Scientist: The surface this nanobody covers is a helical stretch and its neighbouring loops on a RelE/ParE family toxin from Brevundimonas.

The target is: MEIASIRHKALRQFAETGRSKGLPAALVGRLTNILAYIDAIATEDELLFPPNFGAHRLTGDRAGVWSLVLTRNWRLTFRVTPDLEIEDMDLEDYH

The starting binder is: QVQLQESGGGLVQPGGSLRLSCAASGTIASMKLVGWYRQAPGKERELVASILRNDYTFYAESVEGRFTISRDNVKNTLYLQMNSLKPEDTAMYYCRDSKSGSWGQGTQVTVSS

Predicted complex (target, then binder):
Amino acid sequence: MEIASIRHKALRQFAETGRSKGLPAALVGRLTNILAYIDAIATEDELLFPPNFGAHRLTGDRAGVWSLVLTRNWRLTFRVTPDLEIEDMDLEDYH
Amino acid sequence: QVQLQESGGGLVQPGGSLRLSCAASGTIASMKLVGWYRQAPGKERELVASILRNDYTFYAESVEGRFTISRDNVKNTLYLQMNSLKPEDTAMYYCRDSKSGSWGQGTQVTVSS
Repeated sequence: MEIASIRHKALRQFAETGRSKGLPAALVGRLTNILAYIDAIATEDELLFPPNFGAHRLTGDRAGVWSLVLTRNWRLTFRVTPDLEIEDMDLEDYH
Repeated sequence: QVQLQESGGGLVQPGGSLRLSCAASGTIASMKLVGWYRQAPGKERELVASILRNDYTFYAESVEGRFTISRDNVKNTLYLQMNSLKPEDTAMYYCRDSKSGSWGQGTQVTVSS
């Protein structure tokens, strides 16, 4: 699935250039593999296949937003459009 | 379309080992994500293991520590090494590129005493 937009500035730089400045160092390896997986898959349900992603949709006022576990305190969030594009990708600190 | 053909299945006793092979008509090294899936009688197909182009691997919880996915880019072949086989591993096994819309014939693995 194509990533159409990234809200988080340092994550956008990482996805575009491979430079990880401004990202927590502990997240870089996991982000690399998750982003490569998202790029490789063709369907939304494939987000659920890796058990360690903790992938689920949020509810309430954030209904339709996907959340993936990076670490105990960090989440990767995004929307999937009807055209199977990733939008509003962001890093969220749950500390 | 990339053609993928599975081989190496068979009948094996519990605790035994098998190595599955997947031959491709296209270049396996160029596939962004390729993996092994299985379907037991009366169940849905499930992911067993997959490997990214950068060699990072994903495993189903039920096989982690027992199965190893690998890729040999020189031989253009994907492998699944299955150790410590259990009766619950009995299924038809398929290799698949993540972009493919179709499934091959598969290779049968039967774990029985």

Numbering runs sequentially along each chain, with no antibody scheme. How do they meet?

Colleague: The binder's CDRs and some framework cover the target from Asn33 to Phe53, a mostly nonpolar patch with polar residues such as Asp39 alongside. Every structure and binding outcome here is computed, and none is measured. Each mutant is compared with the template, the best binder so far.

Scientist: What about lysine 32 to glutamine, leucine 52 to threonine and phenylalanine 58 to isoleucine together? On the target, the lysine pairs with Asp39 and touches Ala40, the leucine meets Asn33 and Ala36, and the phenylalanine covers Tyr37, Pro50 and Phe53.

Colleague: Predicted binding is reduced. The Asp39 salt bridge goes, the threonine shifts to target Tyr37, and the isoleucine misses Phe53. Binder Asn54 and Ser98 also lose their hydrogen bonds to target Asn33 and Ala40. Those polar losses may matter, but no single swap can be blamed.

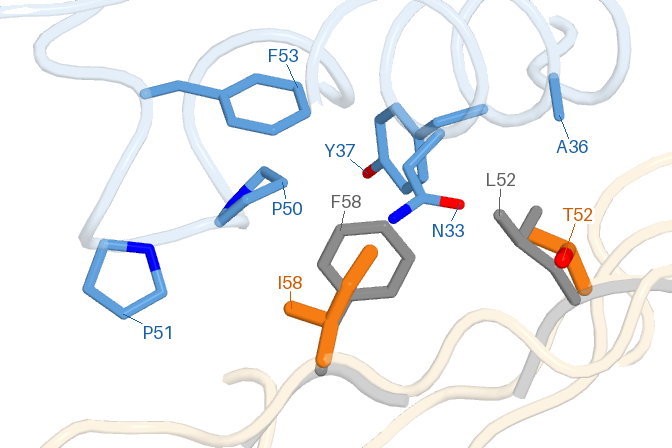
Phenylalanine 58 to isoleucine and leucine 52 to threonine near target Asn33, Tyr37 and Pro50, with old side chains gray, new ones orange and target residues blue. Throughout, dashed lines are the polar contacts of just the one model drawn; the text follows the consensus of the predictions, so the two can differ.

Scientist: And phenylalanine 58 to isoleucine alone, at that same CDR2 site?

Colleague: Predicted affinity rises, making this the template. Isoleucine keeps target Tyr37 and Pro50, while binder Tyr56 takes over Phe53. The smaller side chain may let its neighbour settle in. The earlier loss therefore probably involved the other swaps.

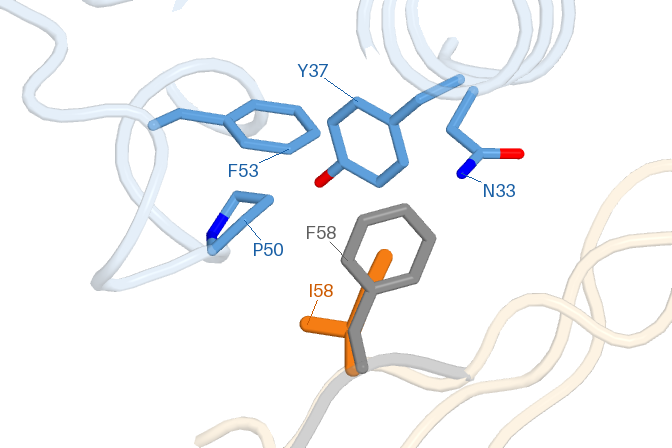
Phenylalanine 58 to isoleucine beside target Tyr37, Pro50 and Phe53.

Scientist: Take leucine 33 to lysine, leucine 52 to valine and serine 98 to asparagine. Both leucines touch target Tyr37, the first also Ala40 and the second Ala36, and the serine hydrogen-bonds to Ala40's backbone.

Colleague: Predicted binding is greatly reduced, with no reliable placement of the binder. A charge against nonpolar residues could be costly, though the swaps aren't separated.

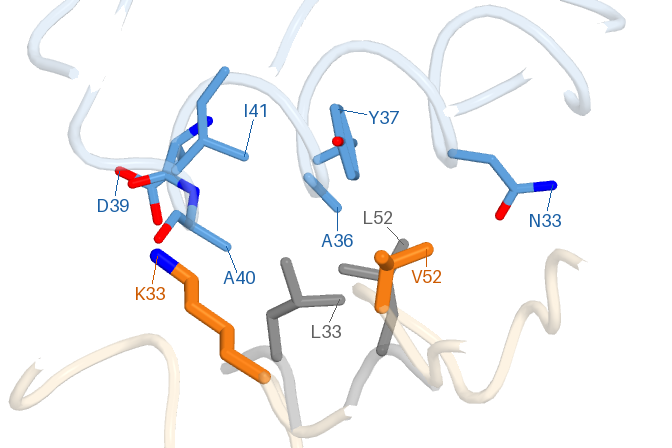
Leucine 33 to lysine and leucine 52 to valine, overlaid on the template's pose near target Ala36, Tyr37 and Ala40.

Scientist: Arginine 53 to lysine? This CDR2 residue has no lasting target contact.

Colleague: Predicted binding is essentially unchanged. Lysine keeps the charge and likewise stays clear. The template stands.

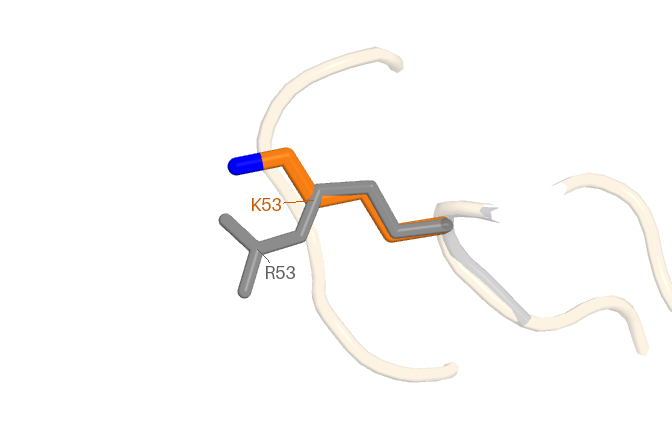
Arginine 53 to lysine, with no target residue close enough to show.

Scientist: Tyrosine 56 to glycine? In CDR2, the tyrosine lies against target Asn33 and Phe53 and hydrogen-bonds to Asn52.

Colleague: Predicted affinity falls sharply, and the binder's position becomes uncertain. Removing the whole side chain probably takes away an anchor.

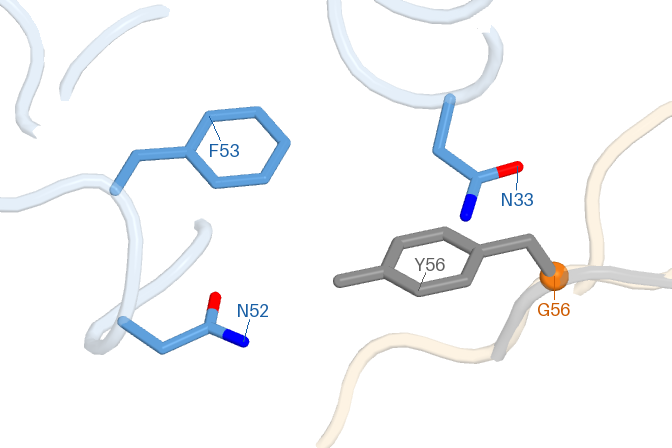
Tyrosine 56 to glycine, overlaid on the template's pose near target Asn33, Asn52 and Phe53.

Scientist: What of tyrosine 56 to phenylalanine, with those same partners?

Colleague: It is a poorer predicted binder. The ring still meets target Asn33 and Phe53, but the Asn52 hydrogen bond disappears, suggesting the hydroxyl contributes.

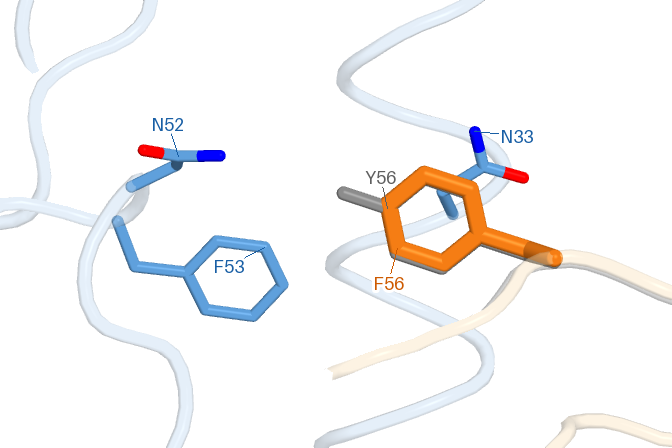
Tyrosine 56 to phenylalanine beside target Asn33, Asn52 and Phe53.

Scientist: Serine 98 to alanine, where CDR3 hydrogen-bonds to the target's Ala40 backbone?

Colleague: Predicted affinity holds about level. Alanine only grazes Ala40, so that bond seems dispensable. Serine stays.

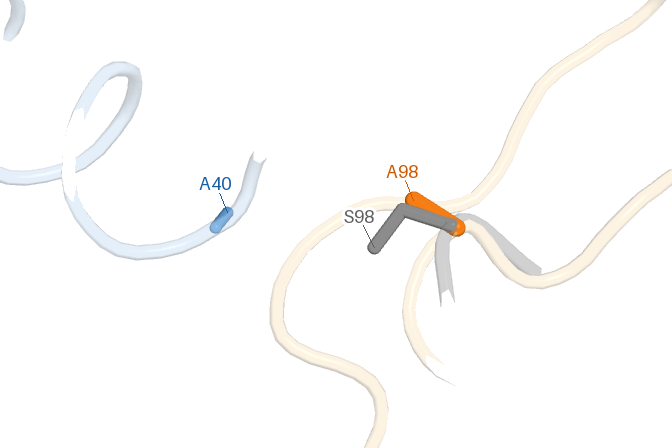
Serine 98 to alanine near target Ala40.

Scientist: Glycine 101 to aspartate? This CDR3 glycine makes no consistent target contact.

Colleague: Predicted binding is improved, and the swap joins the template. The aspartate stays off the target, but binder Arg96 gains a salt bridge to target Glu46, and binder Leu52 reaches target Asn33. Binder Ser98 loses its hydrogen bond. The effect looks indirect, perhaps through CDR3's shape.

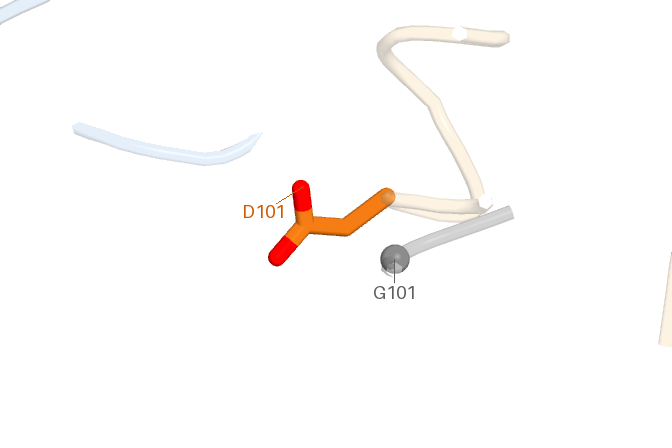
Glycine 101 to aspartate, with no target residue within drawing range.

Scientist: Leucine 33 to tyrosine? The CDR1 leucine rests against target Tyr37 and Ala40.

Colleague: This is a much poorer predicted binder. The tyrosine touches target Ala40 and hydrogen-bonds to Asp39, but leaves Tyr37. Binder Lys32 loses Ala40, and binder Leu52 loses target Asn33. The ring is probably too bulky here.

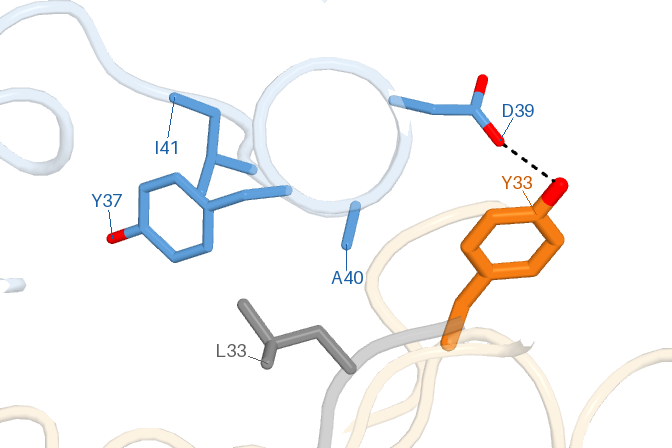
Leucine 33 to tyrosine among target Tyr37, Asp39 and Ala40.

Scientist: Tyrosine 59 to serine, at a CDR2 position that just brushes target Pro51?

Colleague: Predicted binding is about the same, so the template stays. Serine brushes Pro51 too, suggesting the ring adds little.

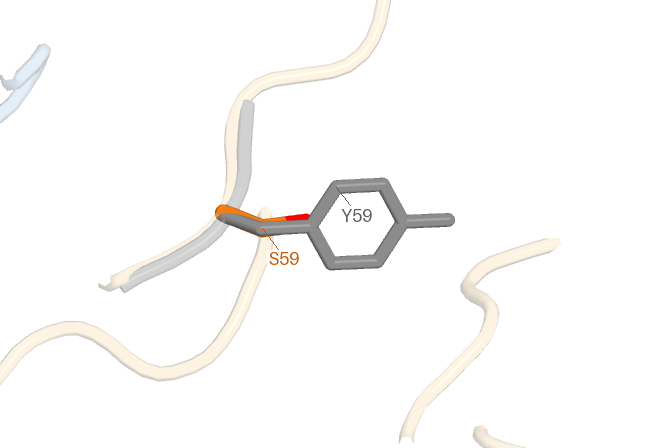
Tyrosine 59 to serine, with no target residue near enough to draw.

Scientist: Lysine 99 to phenylalanine? This CDR3 lysine hydrogen-bonds to target Asp39's backbone, touches Ala40 and bonds to it backbone to backbone.

Colleague: Predicted affinity falls. The Ala40 contacts survive, but the Asp39 bond goes. A side chain able to hydrogen-bond to the target's backbone may suit this spot better.

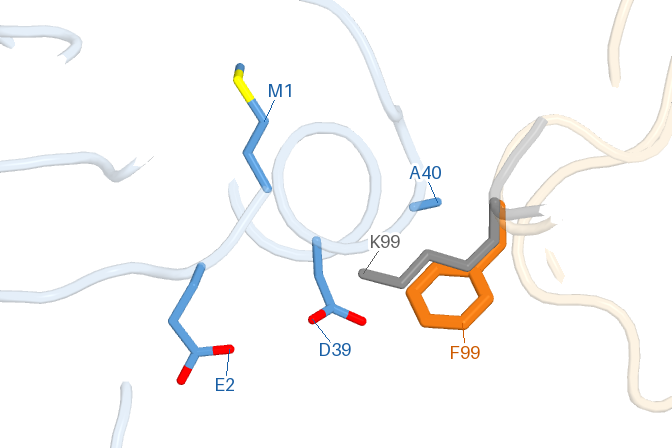
Lysine 99 to phenylalanine near target Asp39 and Ala40.

Scientist: Serine 98 to asparagine by itself? The serine now only skims target Ala40, Ala42 and Glu46.

Colleague: Predicted binding is effectively unchanged, and serine stays. Asparagine hydrogen-bonds to Glu46, while the binder's framework Tyr37 loses target Phe49, so the effects may cancel.

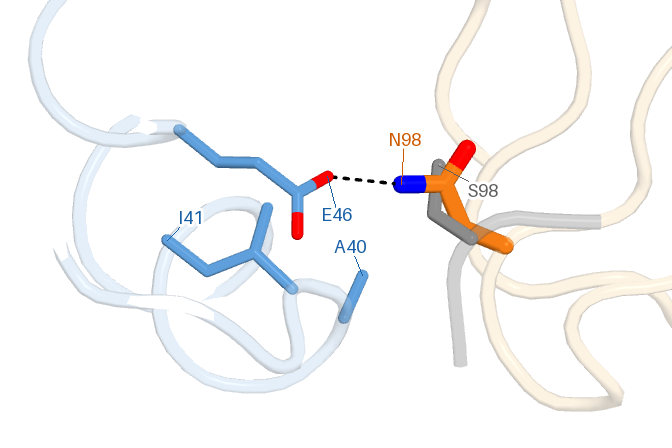
Serine 98 to asparagine near target Ala40 and Glu46.

Scientist: Consider lysine 32 to tyrosine, leucine 33 to arginine and isoleucine 58 to tyrosine. The old residues meet target Asp39 and Ala40, Tyr37 and Ala40, and Tyr37 and Pro50, respectively.

Colleague: Predicted binding is heavily reduced, and the binder docks differently. Its Tyr32 hardly reaches target Asp39, its Arg33 pairs with Glu2, and its Tyr58 covers Asn33, Ala36, Tyr37 and Phe53. Together, the larger side chains probably can't fit the original arrangement.

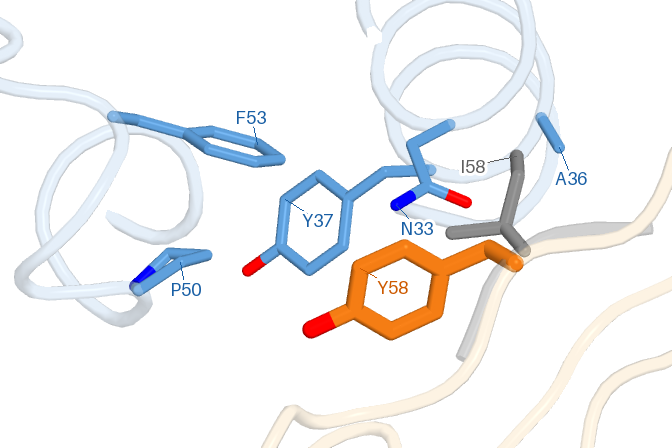
Isoleucine 58 to tyrosine, with the old binder overlaid on the new pose, near target Asn33, Tyr37 and Phe53.

Scientist: How about threonine 57 to lysine, tyrosine 59 to isoleucine and lysine 99 to threonine? The first has no regular target contact, the second grazes Pro51, and the third bonds to the Asp39 and Ala40 backbones.

Colleague: This is a better predicted binder, and all three swaps enter the template. Binder Lys57 stays clear and Ile59 still grazes Pro51. Binder Thr99 keeps the backbone pairing with Ala40 and trades the Asp39 bond for a side-chain bond to Ala40's backbone. That could help, but the credit belongs to the group.

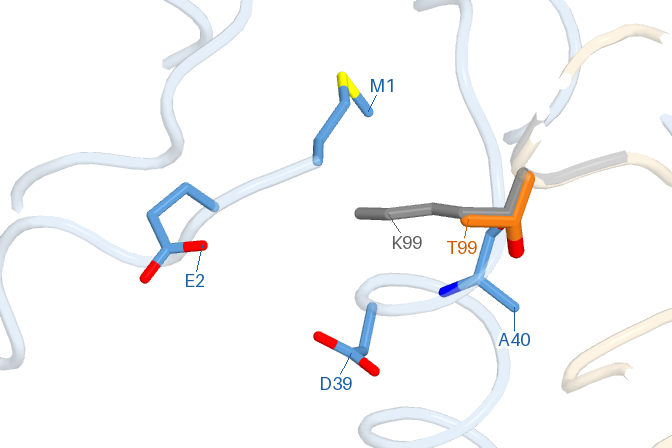
Lysine 99 to threonine near target Asp39 and Ala40.

Scientist: Tyrosine 56 to asparagine? The tyrosine now touches target Asn33 and hydrogen-bonds to Asn52.

Colleague: Predicted affinity falls steeply. The new residue keeps target Asn33 but misses Asn52, and binder Leu52 loses Asn33. Polarity apparently can't replace the ring's reach.

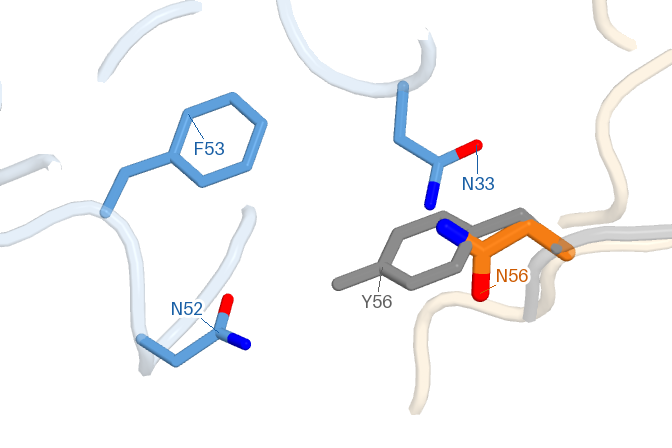
Tyrosine 56 to asparagine near target Asn33, Asn52 and Phe53.

Scientist: Serine 98 to phenylalanine, beside its faint contacts with target Ala40, Ala42 and Glu46?

Colleague: Predicted binding is drastically reduced, and no dependable pose emerges. Since alanine and asparagine are tolerated, the ring probably lacks room.

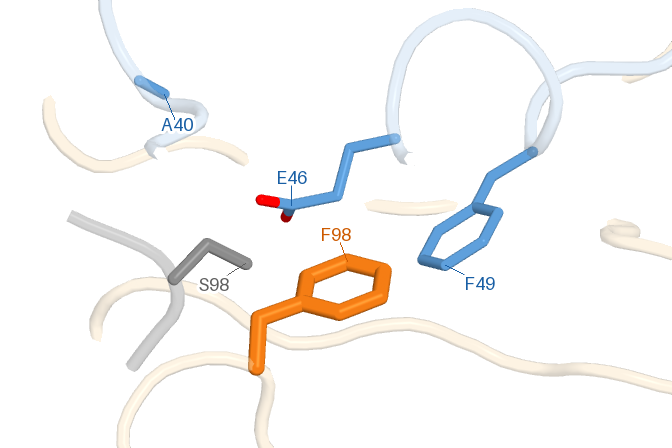
Serine 98 to phenylalanine, overlaid near target Ala40, Glu46 and Phe49.

Scientist: Leucine 33 to phenylalanine, against target Tyr37 and Ala40?

Colleague: It makes a far poorer predicted binder. The ring keeps Tyr37 but loses Ala40. Binder Ser98 regains its bond to Ala40, yet binder Thr99 loses its own, and binder Leu52 leaves target Asn33. As with tyrosine, bulk seems to displace the neighbours.

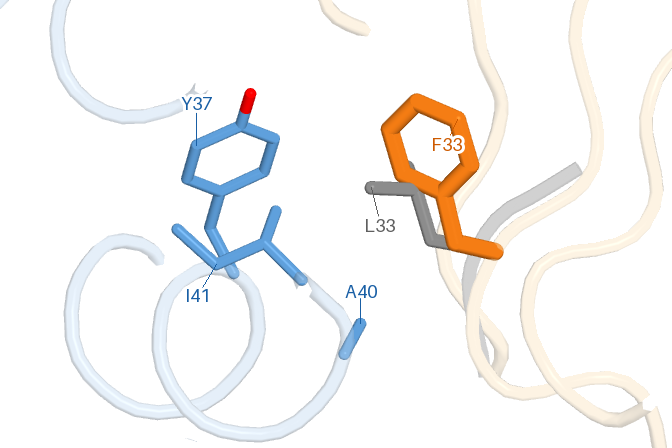
Leucine 33 to phenylalanine beside target Tyr37 and Ala40.

Scientist: Isoleucine 59 to valine, at the slight contact with target Pro51?

Colleague: Predicted affinity hardly moves. Valine makes the same glancing contact, as suits a peripheral position. Isoleucine stays.

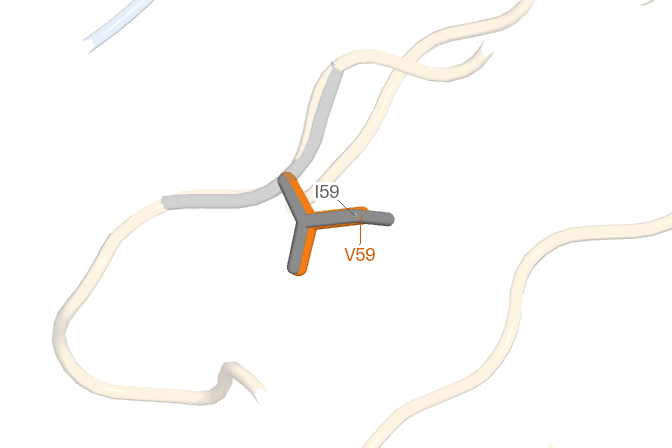
Isoleucine 59 to valine, with no target residue in drawing range.

Scientist: Tyrosine 56 to leucine, where the ring meets target Asn33 and the hydroxyl Asn52?

Colleague: Predicted binding is strongly reduced. Leucine touches target Asn33 but can't bond to Asn52, and binder Leu52 and Asn54 both lose Asn33. Hydrophobicity alone seems insufficient.

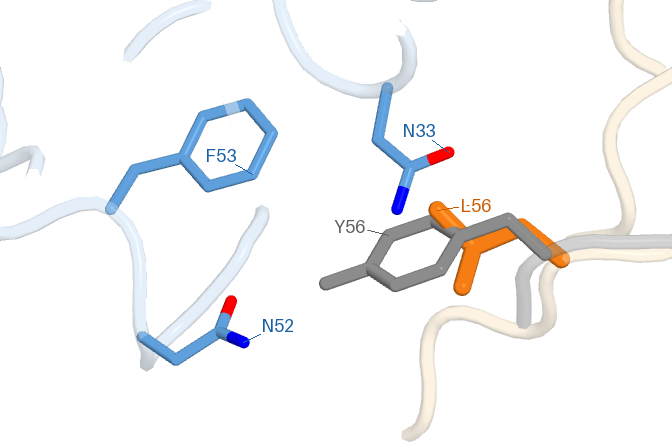
Tyrosine 56 to leucine near target Asn33, Asn52 and Phe53.

Scientist: Which design comes out best overall?

Colleague: The one carrying Lys57, Ile58, Ile59, Thr99 and Asp101. It is a far better predicted binder than the start, with a confidently modelled interface.

Its sequence is: QVQLQESGGGLVQPGGSLRLSCAASGTIASMKLVGWYRQAPGKERELVASILRNDYKIIAESVEGRFTISRDNVKNTLYLQMNSLKPEDTAMYYCRDSTSDSWGQGTQVTVSS

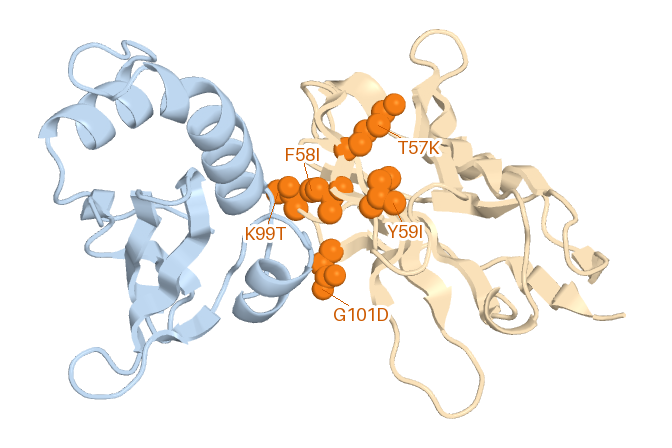
The whole final complex, with the target pale blue, the binder pale orange and side chains that differ from the start as orange spheres.

Scientist: So what does this target want?

Colleague: The predictions favor aliphatic side chains around target Tyr37, namely binder Leu33, Leu52 and Ile58, with the framework's Tyr37 and Leu47 covering target Phe49. At binder position 56 they favor tyrosine, for both its ring and its hydroxyl.

Around that core, binder Lys32 and Arg96 pair with target Asp39 and Glu46, binder Asn54 bonds to target Asn33, and binder Thr99 to Ala40's backbone, though these aren't all tested singly. Binder Asp101 seems to help indirectly, while positions 53 and 59 tolerate the swaps tried. The predictions argue against aromatic rings at binder positions 33, 98 and 99, against replacing Tyr56 and, less certainly, against a positive charge at 33.